# Designing a minibinder for octanoyl-[GcvH]:protein N-octanoyltransferase

The target is octanoyl-[GcvH]:protein N-octanoyltransferase.

Target sequence: MSELQADGLDQWKEHVFELYHTDDFPLDVNGLTYFALTDALIKYAGWAEQPLVYFWPSDPLIFLGMVDSKLPHLNDGLKVFEEAGYEYIVRNSGGLAVVSDPGVLNFSIIFPEEHQRLDINRAYSRMHELISQALAPYGVEVNAIEVPESYCPGDYDLSIHGRKIAGISQRRIGQGVAVMIYISINGDQDVRSRLIKSFYDRGLQGKTINWDYPDIDPSVMTTVEAEIGEPIDVAKMTELIIQVLQDNADGQALREGNFTHDILSTYMSAYDKMVMRNKKLLGSAFDKEAY

Starting binder sequence: MSKKELIELLKKKVKELIKELQKLAKKRGINSEKVEKFVRRLKRYFRRQIDRVEKGGGKGDLRDIFKVFIPVIKRFLKRN

Here is the predicted structure of the unmutated complex.
């Protein structure tokens, strides 16, 4: 009934989204920025009762989960990323290590939760439907199934032909919820997978511990470009996603996002929390003074 | 304050903010590419804010916006 309506049959599809992109962000940007800004936008979306779409493509970046920071030989694992030229940070959401770089699209759809919480499965379904619609012109089927032996595996991986292209997660603050995705659009997914495999190999060094890290098989991961069989980049995929959101709103242009005083102030607080979190979890590997 | 007065204040304050940032960054020997990237972000942002004021956007947020940038610039200078 109202939960079905809130889960976005016609309601989420008919909204005019407000568009945010880190290229328009007025402050300097690093690996912590992407996640601190997510928190600020979740709070804003809930307060303003306004759906948002937020894109943040990145330079080479590894975002780690809290459990990754507990590797017995963490610093040996982190050297893999340092030698490959990747920044690394521990994010404030669930999941395990993920590779991000210019061929990976990161974005979120962020919703207000008005009178009741959006069901977790329905929130994931919104993102699955959006990506399926964006890729429909290429004639590929996007499935929402777990891909074991991928990096950062979950129940809501996206795949084409049984190979993972994306991982999805959620984050809820107050009356707002973000459905966050990373999508491997192009580039060398085998290299990305081997980076994470090497991180775990060096971080574990054969030790048995109380929890499982993924046993990475690069062959189960892919890119959108490889699966559609023609060139596509992050900019084109972004255009396709925006077009779907506009078509769903009867062709109305997305509203231009504004990094207001309130959003920037909330960001500053969230950023400081991310600094403290990373210092706590990464210890000497995190140079607090560089952030 | 009138719309026109707010726009002129913003233009003046943005120029002063950028000039002071560049002066302090030069004194500290900060990489000029990093400074120029930050300055481009600031200029783009405030150009958009001025455009919004011209179209009848909210004025109150903009009067306080510079308070956010002071600690951010201090962190940028310390970090780099």
């Amino acid at each position: 009934m109202s939960e079905l309506q809130a889960d976005g049959l016609d309601q989420w599809k008919e909204h005019v989204f407000e568009l945010y992109h880190t290229d328009d962000f007025p402050l300097d940007v690093n690996g912590l920025t992407y996640f601190a800004l997510t928190d600020a936008l979740i709070k804003y979306a809930g307060w303003a009762e306004q759906p948002l779409v937020y894109f943040w493509p990145s330079d080479p970046l590894i975002f780690l989960g809290m459990v990754d920071s507990k590797l017995p030989h963490l610093n040996d694992g982190l050297k893999v990323f340092e030698e490959a030229g990747y920044e690394y940070i521990v994010r404030n959401s669930g999941g395990l290590a993920v590779v991000s770089d210019p061929g990976v699209l990161n974005f979120s759809i962020i919703f207000p939760e008005e009178h009741q919480r959006l069901d977790i499965n329905r929130a994931y379904s919104r993102m699955h439907e959006l990506i399926s619609q964006a890729l429909a012109p290429y004639g590929v089927e996007v499935n929402a199934i777990e891909v074991p032996e991928s990096y950062c595996p979950g129940d809501y991986d996206l795949s084409i032909h049984g190979r993972k292209i994306a991982g999805i997660s959620q984050r809820r603050i107050g009356q707002g919820v973000a459905v966050m995705i990373y999508i491997s659009i192009n580039g060398d997914q085998d290299v990305r997978s081997r980076l994470i495999k090497s991180f775990y190999d060096r971080g574990l060094q054969g030790k048995t511990i109380n929890w499982d890290y993924p046993d990475i098989d690069p062959s189960v991961m892919t890119t959108v470009e490889a699966e559609i069989g023609e060139p596509i980049d992050v900019a084109k995929m972004t255009e396709l996603i925006i077009q779907v959101l506009q078509d769903n709103a009867d062709g109305q242009a997305l509203r231009e996002g504004n990094f207001t005083h309130d959003i920037l102030s909330t960001y500053m607080s969230a950023y400081d929390k991310m600094v403290m979190r990373n210092k706590k979890l990464l210890g000497s590997a995190f140079d607090k003074e560089a952030y | 304050m009138s719309k026109k007065e707010l726009i002129e204040l913003l233009k003046k304050k943005v120029k002063e903010l950028i000039k002071e940032l560049q002066k302090l960054a030069k004194k500290r020997g900060i990489n000029s590419e990093k400074v120029e990237k930050f300055v481009r972000r600031l200029k783009r942002y405030f150009r958009r804010q001025i455009d919004r004021v011209e179209k009848g956007g909210g004025k109150g947020d903009l009067r306080d916006i510079f308070k956010v940038f002071i600690p951010v610039i201090k962190r940028f200078l310390k970090r780099n």

Every structure and outcome described here comes from computational prediction, and no affinity has been measured.

## Helix 2 and the target's loops

The first variant changes binder Leu42 to Met. The leucine, on helix 2, only grazes target Pro26. Relative to the starting design, the mutation makes a binder of about equal predicted affinity. Methionine grazes the same proline, so exchanging one hydrophobic side chain for another probably matters little this far from the center of the contact. Leu42 stays.

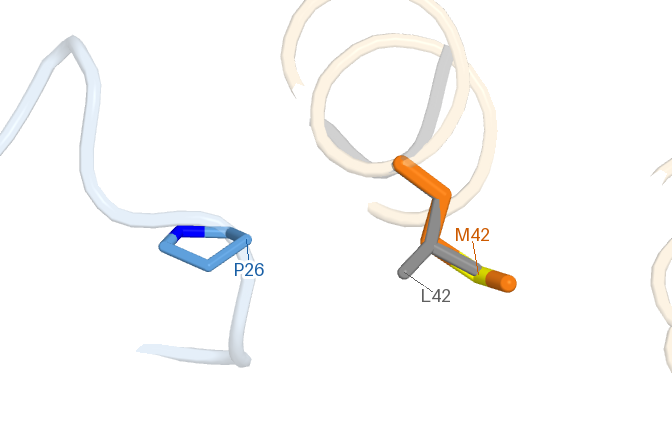
Binder Leu42 to Met beside target Pro26, with the old side chain in gray, the new one in orange and target residues in blue. In every panel, a dashed line is a polar contact in that particular model; the discussion ignores those that don't recur across predictions.

The next mutation is Arg48 to Lys. The arginine packs against target Asp24 and forms salt bridges with both Asp24 and Glu256. Predicted binding stays put. Lysine gives up the packing but keeps both salt bridges, which suggests that a positive charge on a long side chain is enough between these carboxylates. With nothing gained, Arg48 is retained.

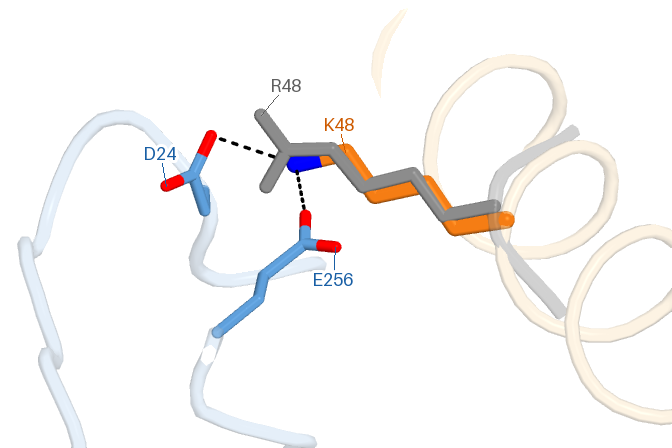
Binder Arg48 to Lys, with target Asp24 and Glu256.

Binder Tyr45 lies against target Pro26 and Phe259 and hydrogen bonds to the backbone of Phe259, linking two loops. Changing Tyr45 to Phe, which removes only the hydroxyl, is likely a setback. The ring still rests on Pro26 but loses both the bond to Phe259 and the packing against it. Elsewhere, binder Ile65 gains target Thr260 and binder Arg75 leaves target Tyr271. The hydroxyl appears to secure the ring to the second loop, and tyrosine is kept.

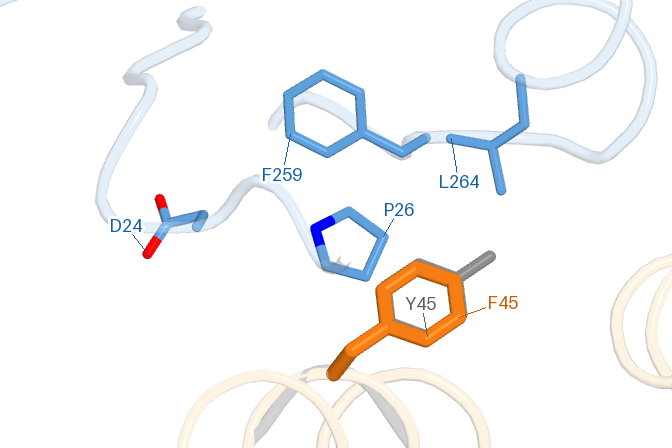
Binder Tyr45 to Phe, with target Asp24, Pro26, Phe259 and Leu264.

Farther along the helix, Arg52 forms a salt bridge with target Glu256, hydrogen bonds to Asn258 and the backbone of Gly257, and packs against Asn258. Where Arg52 is changed to Gln, the modelled affinity slips. Glutamine merely brushes Asn258, and a new contact between binder Tyr45 and target Leu264 does not compensate. The shorter, neutral side chain probably lacks the reach and charge to hold this loop, so the mutation is dropped.

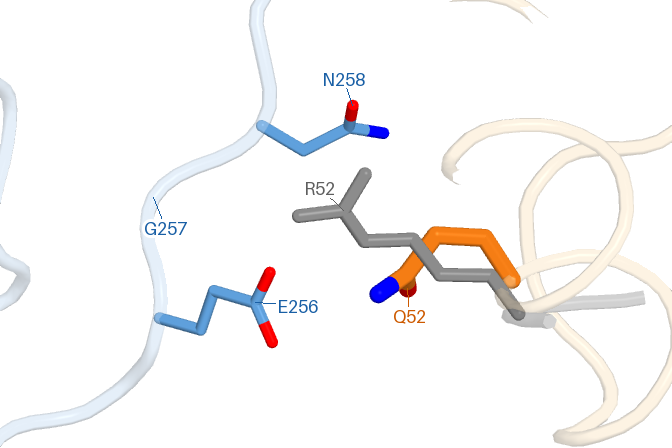
Binder Arg52 to Gln, with target Glu256, Gly257 and Asn258.

Another variant changes Tyr45 to His, placing a smaller, more polar ring where tyrosine spans target Pro26 and Phe259. Compared with the best design so far, still the starting sequence, this is predicted to be a much poorer binder. Histidine packs against both residues but makes no bond to the Phe259 backbone. Binder Arg41 also loses its bond to target Thr22, and binder Lys78 its salt bridge with target Glu289. Packing alone seems insufficient here, and histidine may be too short to stand in for the hydroxyl. Tyr45 remains.

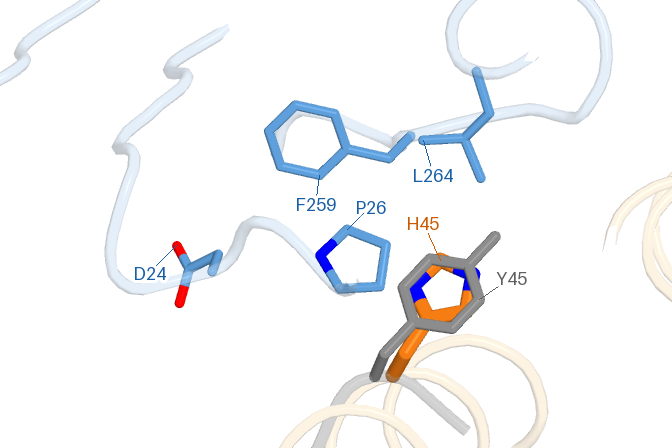
Binder Tyr45 to His, with target Asp24, Pro26, Phe259 and Leu264.

One turn earlier, binder Arg41 hydrogen bonds to the backbone of target Thr22 and Phe25 and packs against Pro26. With the mutation Arg41 to Gln, computed binding goes down. Glutamine only skims target Asp23 and Phe25, and the binder's Lys78 salt bridge is again lost. Arginine's guanidinium group can donate hydrogen bonds to several backbone carbonyls at once, which a shorter amide probably cannot match. The arginine stays.

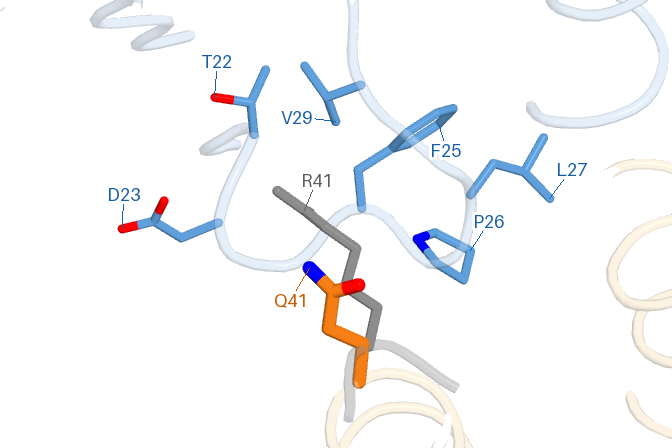
Binder Arg41 to Gln, with target Thr22, Asp23, Phe25, Pro26, Leu27 and Val29.

Changing Arg41 to Phe puts an aromatic ring in place of the group that bonds to the target backbone at Thr22 and Phe25. This is likely a large setback. The variant has no reliably predicted binding arrangement, so its contacts cannot be interpreted. A plausible cause is that phenylalanine brings rigid bulk and no side-chain donor to a site that needs hydrogen bonds. It is not adopted.

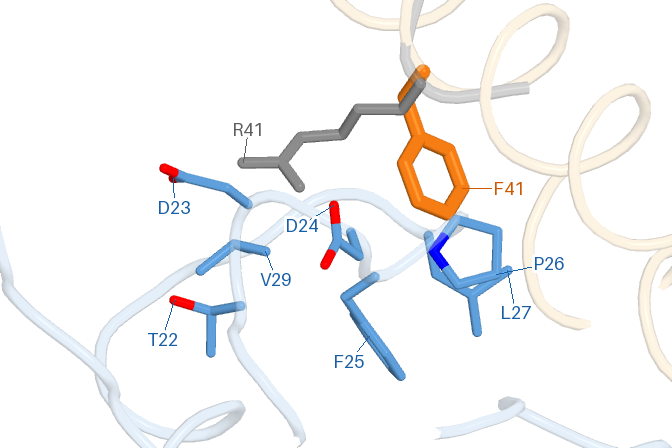
Binder Arg41 to Phe, with the variant superimposed on the earlier design's pose near target Thr22, Phe25 and Pro26.

The next variant changes Arg52 to Asn, again replacing the side chain that engages target Glu256, Gly257 and Asn258. Predicted affinity falls. Like glutamine, asparagine makes only glancing contact with Asn258. The agreement suggests that being polar is not enough, although these variants cannot separate the loss of length from the loss of charge. Arg52 is kept.

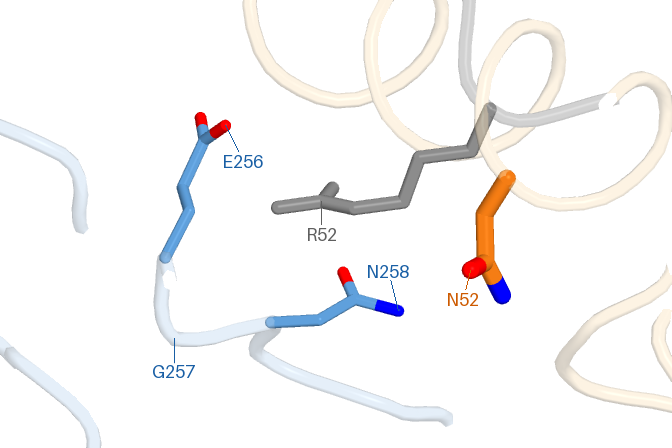
Binder Arg52 to Asn, with target Glu256, Gly257 and Asn258.

## The end of helix 3 and the target's C-terminus

Binder Arg79 forms a salt bridge with target Asp28, hydrogen bonds to the backbone of Ala290, and packs against Ala290 and Tyr291. Changing Arg79 to Leu gives a predicted equivalent of the best design so far. Leucine loses all these interactions and just brushes target Glu289. Binder Lys78 loses its salt bridge, while binder Arg52 trades its bond to target Asn258 for packing on Glu256. Contacts between two chain ends may be too mobile to contribute much. The mutation is not carried forward.

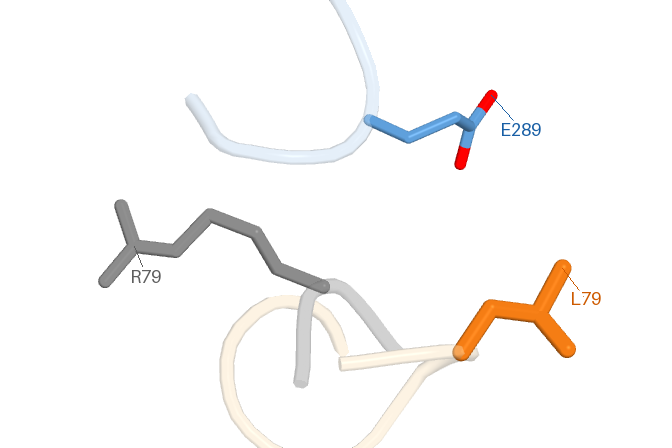
Binder Arg79 to Leu near target Glu289, with the old binder superimposed on the new pose.

A second replacement, Arg79 to Tyr, offers a ring and a hydroxyl in place of the arginine that touches target Asp28, Ala290 and Tyr291. Modelled binding again stays about level. Tyrosine finds different partners, packing on target Tyr271 and Val275 and hydrogen bonding to Asp272. Binder Arg44, Arg48 and Arg52 gain packing against the target's acidic residues, while binder Ile65 and Phe69 lose some of theirs. Since such different side chains fare alike, position 79 appears tolerant. It remains arginine.

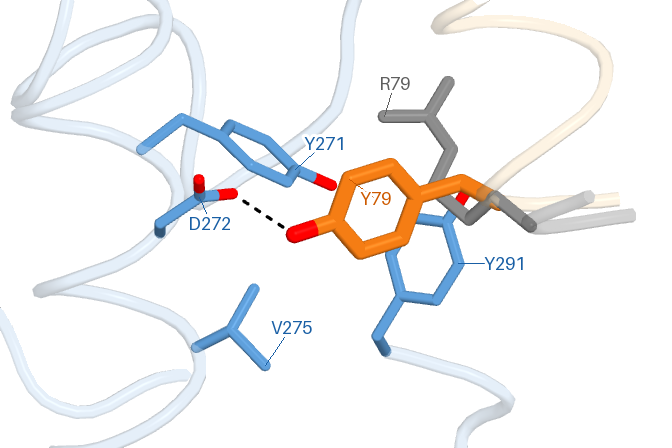
Binder Arg79 to Tyr, with target Tyr271, Asp272, Val275 and Tyr291 and the old binder superimposed on the new pose.

## Around target Pro26 and Leu27

Changing binder Tyr45 to Asn substitutes a small amide for the ring that touches target Pro26 and Phe259 and bonds to the latter's backbone. The mutation is likely a severe setback, and the model cannot place this variant on the target with confidence. Together, the three replacements suggest that the position needs both a broad ring and a donor at its far tip. Only tyrosine among them offers that combination, and it stays.

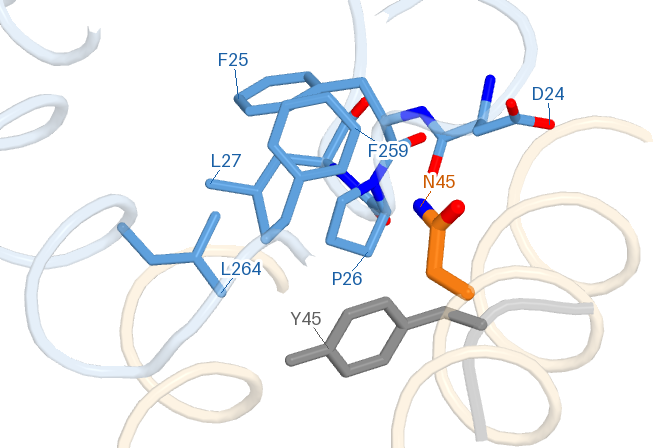
Binder Tyr45 to Asn, with the variant superimposed on the earlier design's pose near target Pro26, Phe259 and Leu264.

On helix 3, binder Val72 packs against target Leu27 and Met268. Where Val72 is changed to Ala, the predicted affinity climbs. Alanine keeps only the Leu27 contact. Binder Arg44 gains packing on target Asp24, and binder Arg48 and Arg52 on Glu256, while binder Ile65 leaves target His261 and binder Phe69 leaves Pro26 and Leu27. The same shifts accompany Tyr79 without benefit, so they do not by themselves explain the gain. Alanine may let the helix sit more comfortably, and it also favors helical structure more than valine does. The Ala72 variant becomes the best design so far.

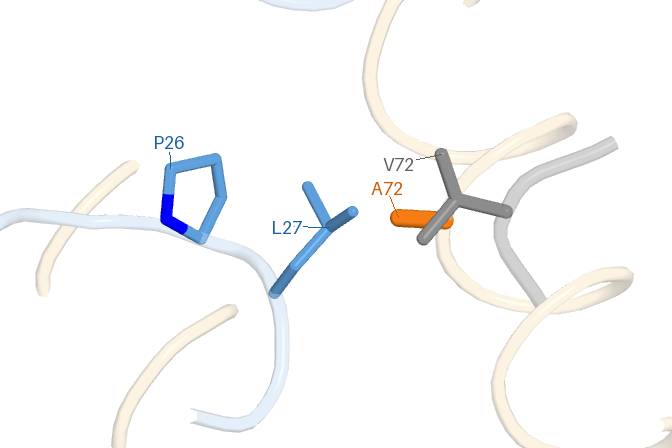
Binder Val72 to Ala, with target Pro26 and Leu27 and the old binder superimposed on the new pose.

## Helix 2 and the acidic patch

In the Ala72 design, Arg41 bonds to the backbone of target Thr22 and Phe25 and packs against Pro26 and Val29. Changing Arg41 to Glu makes a far poorer predicted binder than that design. Glutamate only grazes target Asp23, Phe25 and Pro26. Binder Asp61 and Pro71 pick up contacts with target Asn258 and Met268, respectively, while binder Arg48 loses its packing on Glu256. A carboxylate cannot donate the backbone hydrogen bonds, and it is probably repelled by target Asp23, Asp24 and Asp28. Arg41 is retained.

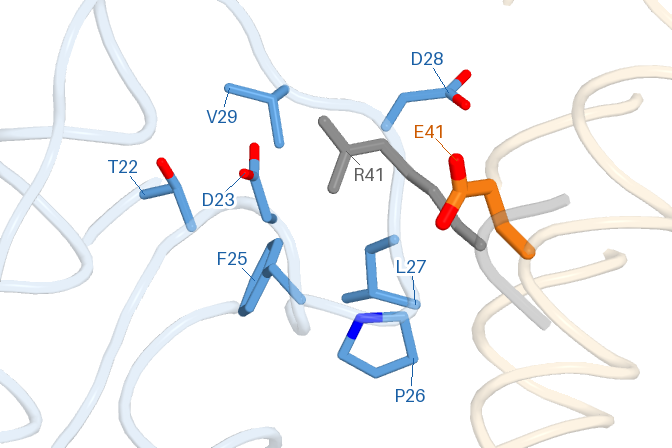
Binder Arg41 to Glu, with target Thr22, Asp23, Phe25, Pro26, Leu27, Asp28 and Val29.

The mutation Arg41 to Asn puts a short, neutral side chain where arginine reaches the same target backbone at Thr22 and Phe25. Computed binding goes down sharply. Asparagine hardly reaches target Pro26. The new Asp61 and Pro71 contacts recur, but binder Arg44 lets go of target Asp24 and binder Arg52 loses its packing on Glu256. As this mutation adds no negative charge, repulsion cannot be the whole story at position 41. Every replacement lacks arginine's long, positively charged donor, which is the likely common cause. Arginine stays.

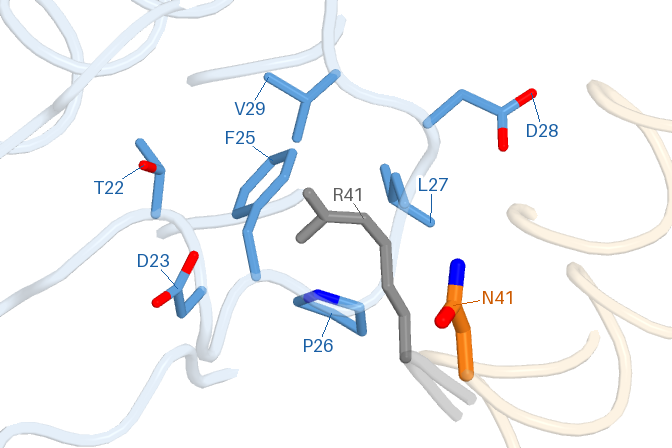
Binder Arg41 to Asn, with target Thr22, Asp23, Phe25, Pro26, Leu27, Asp28 and Val29.

Nearby, binder Arg44 packs against target Asp23 and Asp24, bonding to the backbone of the first and forming a salt bridge with the second. Changing Arg44 to Tyr is likely a step backward. Tyrosine packs against Asp24 and hydrogen bonds to it, and binder Pro71 gains packing on target Met268, but the salt bridge and the Asp23 contacts disappear. A neutral hydrogen bond seems a poor substitute for a positive charge on this acidic surface. Arg44 is kept.

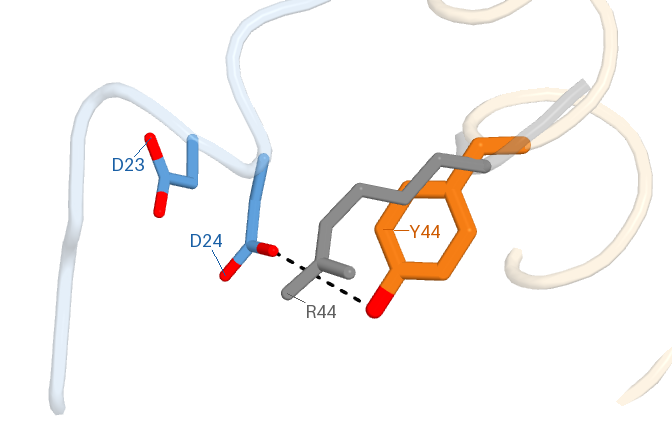
Binder Arg44 to Tyr, with target Asp23 and Asp24.

## Helix 3 and the target helix

Binder Pro71 sits within helix 3 and makes only slight contact with target Met268. Where Pro71 is changed to Leu in the Ala72 design, the expected affinity climbs. Leucine packs against target Leu27, His261, Leu264 and Met268. Binder Asp64 gains packing on target Thr260 and a bond to the His261 backbone, and binder Arg75 reaches target Leu27. On helix 2, Tyr45 loses its packing on target Phe259, Arg48 its packing on Glu256, and Gln49 its bond to Asn258. Leucine probably helps by covering a largely hydrophobic patch that proline leaves open, and perhaps by restoring a backbone hydrogen bond within the helix. This mutation is carried forward.

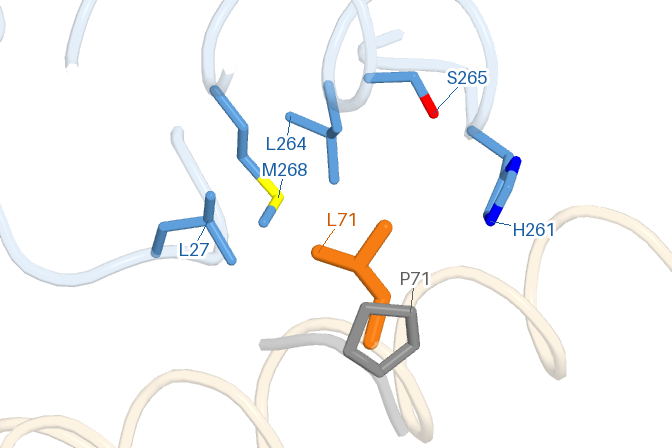
Binder Pro71 to Leu, with target Leu27, His261, Leu264, Ser265 and Met268.

## The resulting complex

The best design overall combines Val72 to Ala with Pro71 to Leu. It is predicted to bind far better than the starting design, and its interface is modelled with confidence.

Final binder sequence: MSKKELIELLKKKVKELIKELQKLAKKRGINSEKVEKFVRRLKRYFRRQIDRVEKGGGKGDLRDIFKVFILAIKRFLKRN

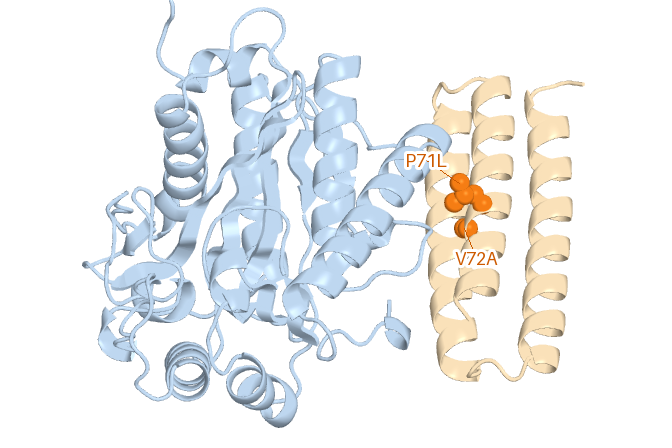
The whole final complex, with the target in pale blue, the binder in pale orange and the mutated side chains, Leu71 and Ala72, as orange spheres.

## What this target wants from a binder

On binder helix 2, the predictions favor Arg41 bonded to the target backbone at Thr22 and Phe25, and Tyr45 resting on target Pro26 with its hydroxyl reaching the Phe259 backbone. These are the most sensitive positions tested. The acidic surroundings favor arginine at binder position 44 and either arginine or lysine at 48. Arginine also beats the neutral amides at 52, although in the final model it only packs against target Asn258.

On helix 3, the predictions favor a hydrophobic side chain such as leucine at 71, facing target Leu27, His261, Leu264 and Met268, with a small alanine beside it at 72. Binder Asp64, Lys67, Val68 and Arg75 also line the modelled interface but are untested. Binder positions 42 and 79 tolerate the replacements tried.

The predictions argue against shortening, neutralizing or reversing the charge of Arg41, removing the hydroxyl or ring of Tyr45, giving up the positive charges at 44 and 52, and leaving proline at 71.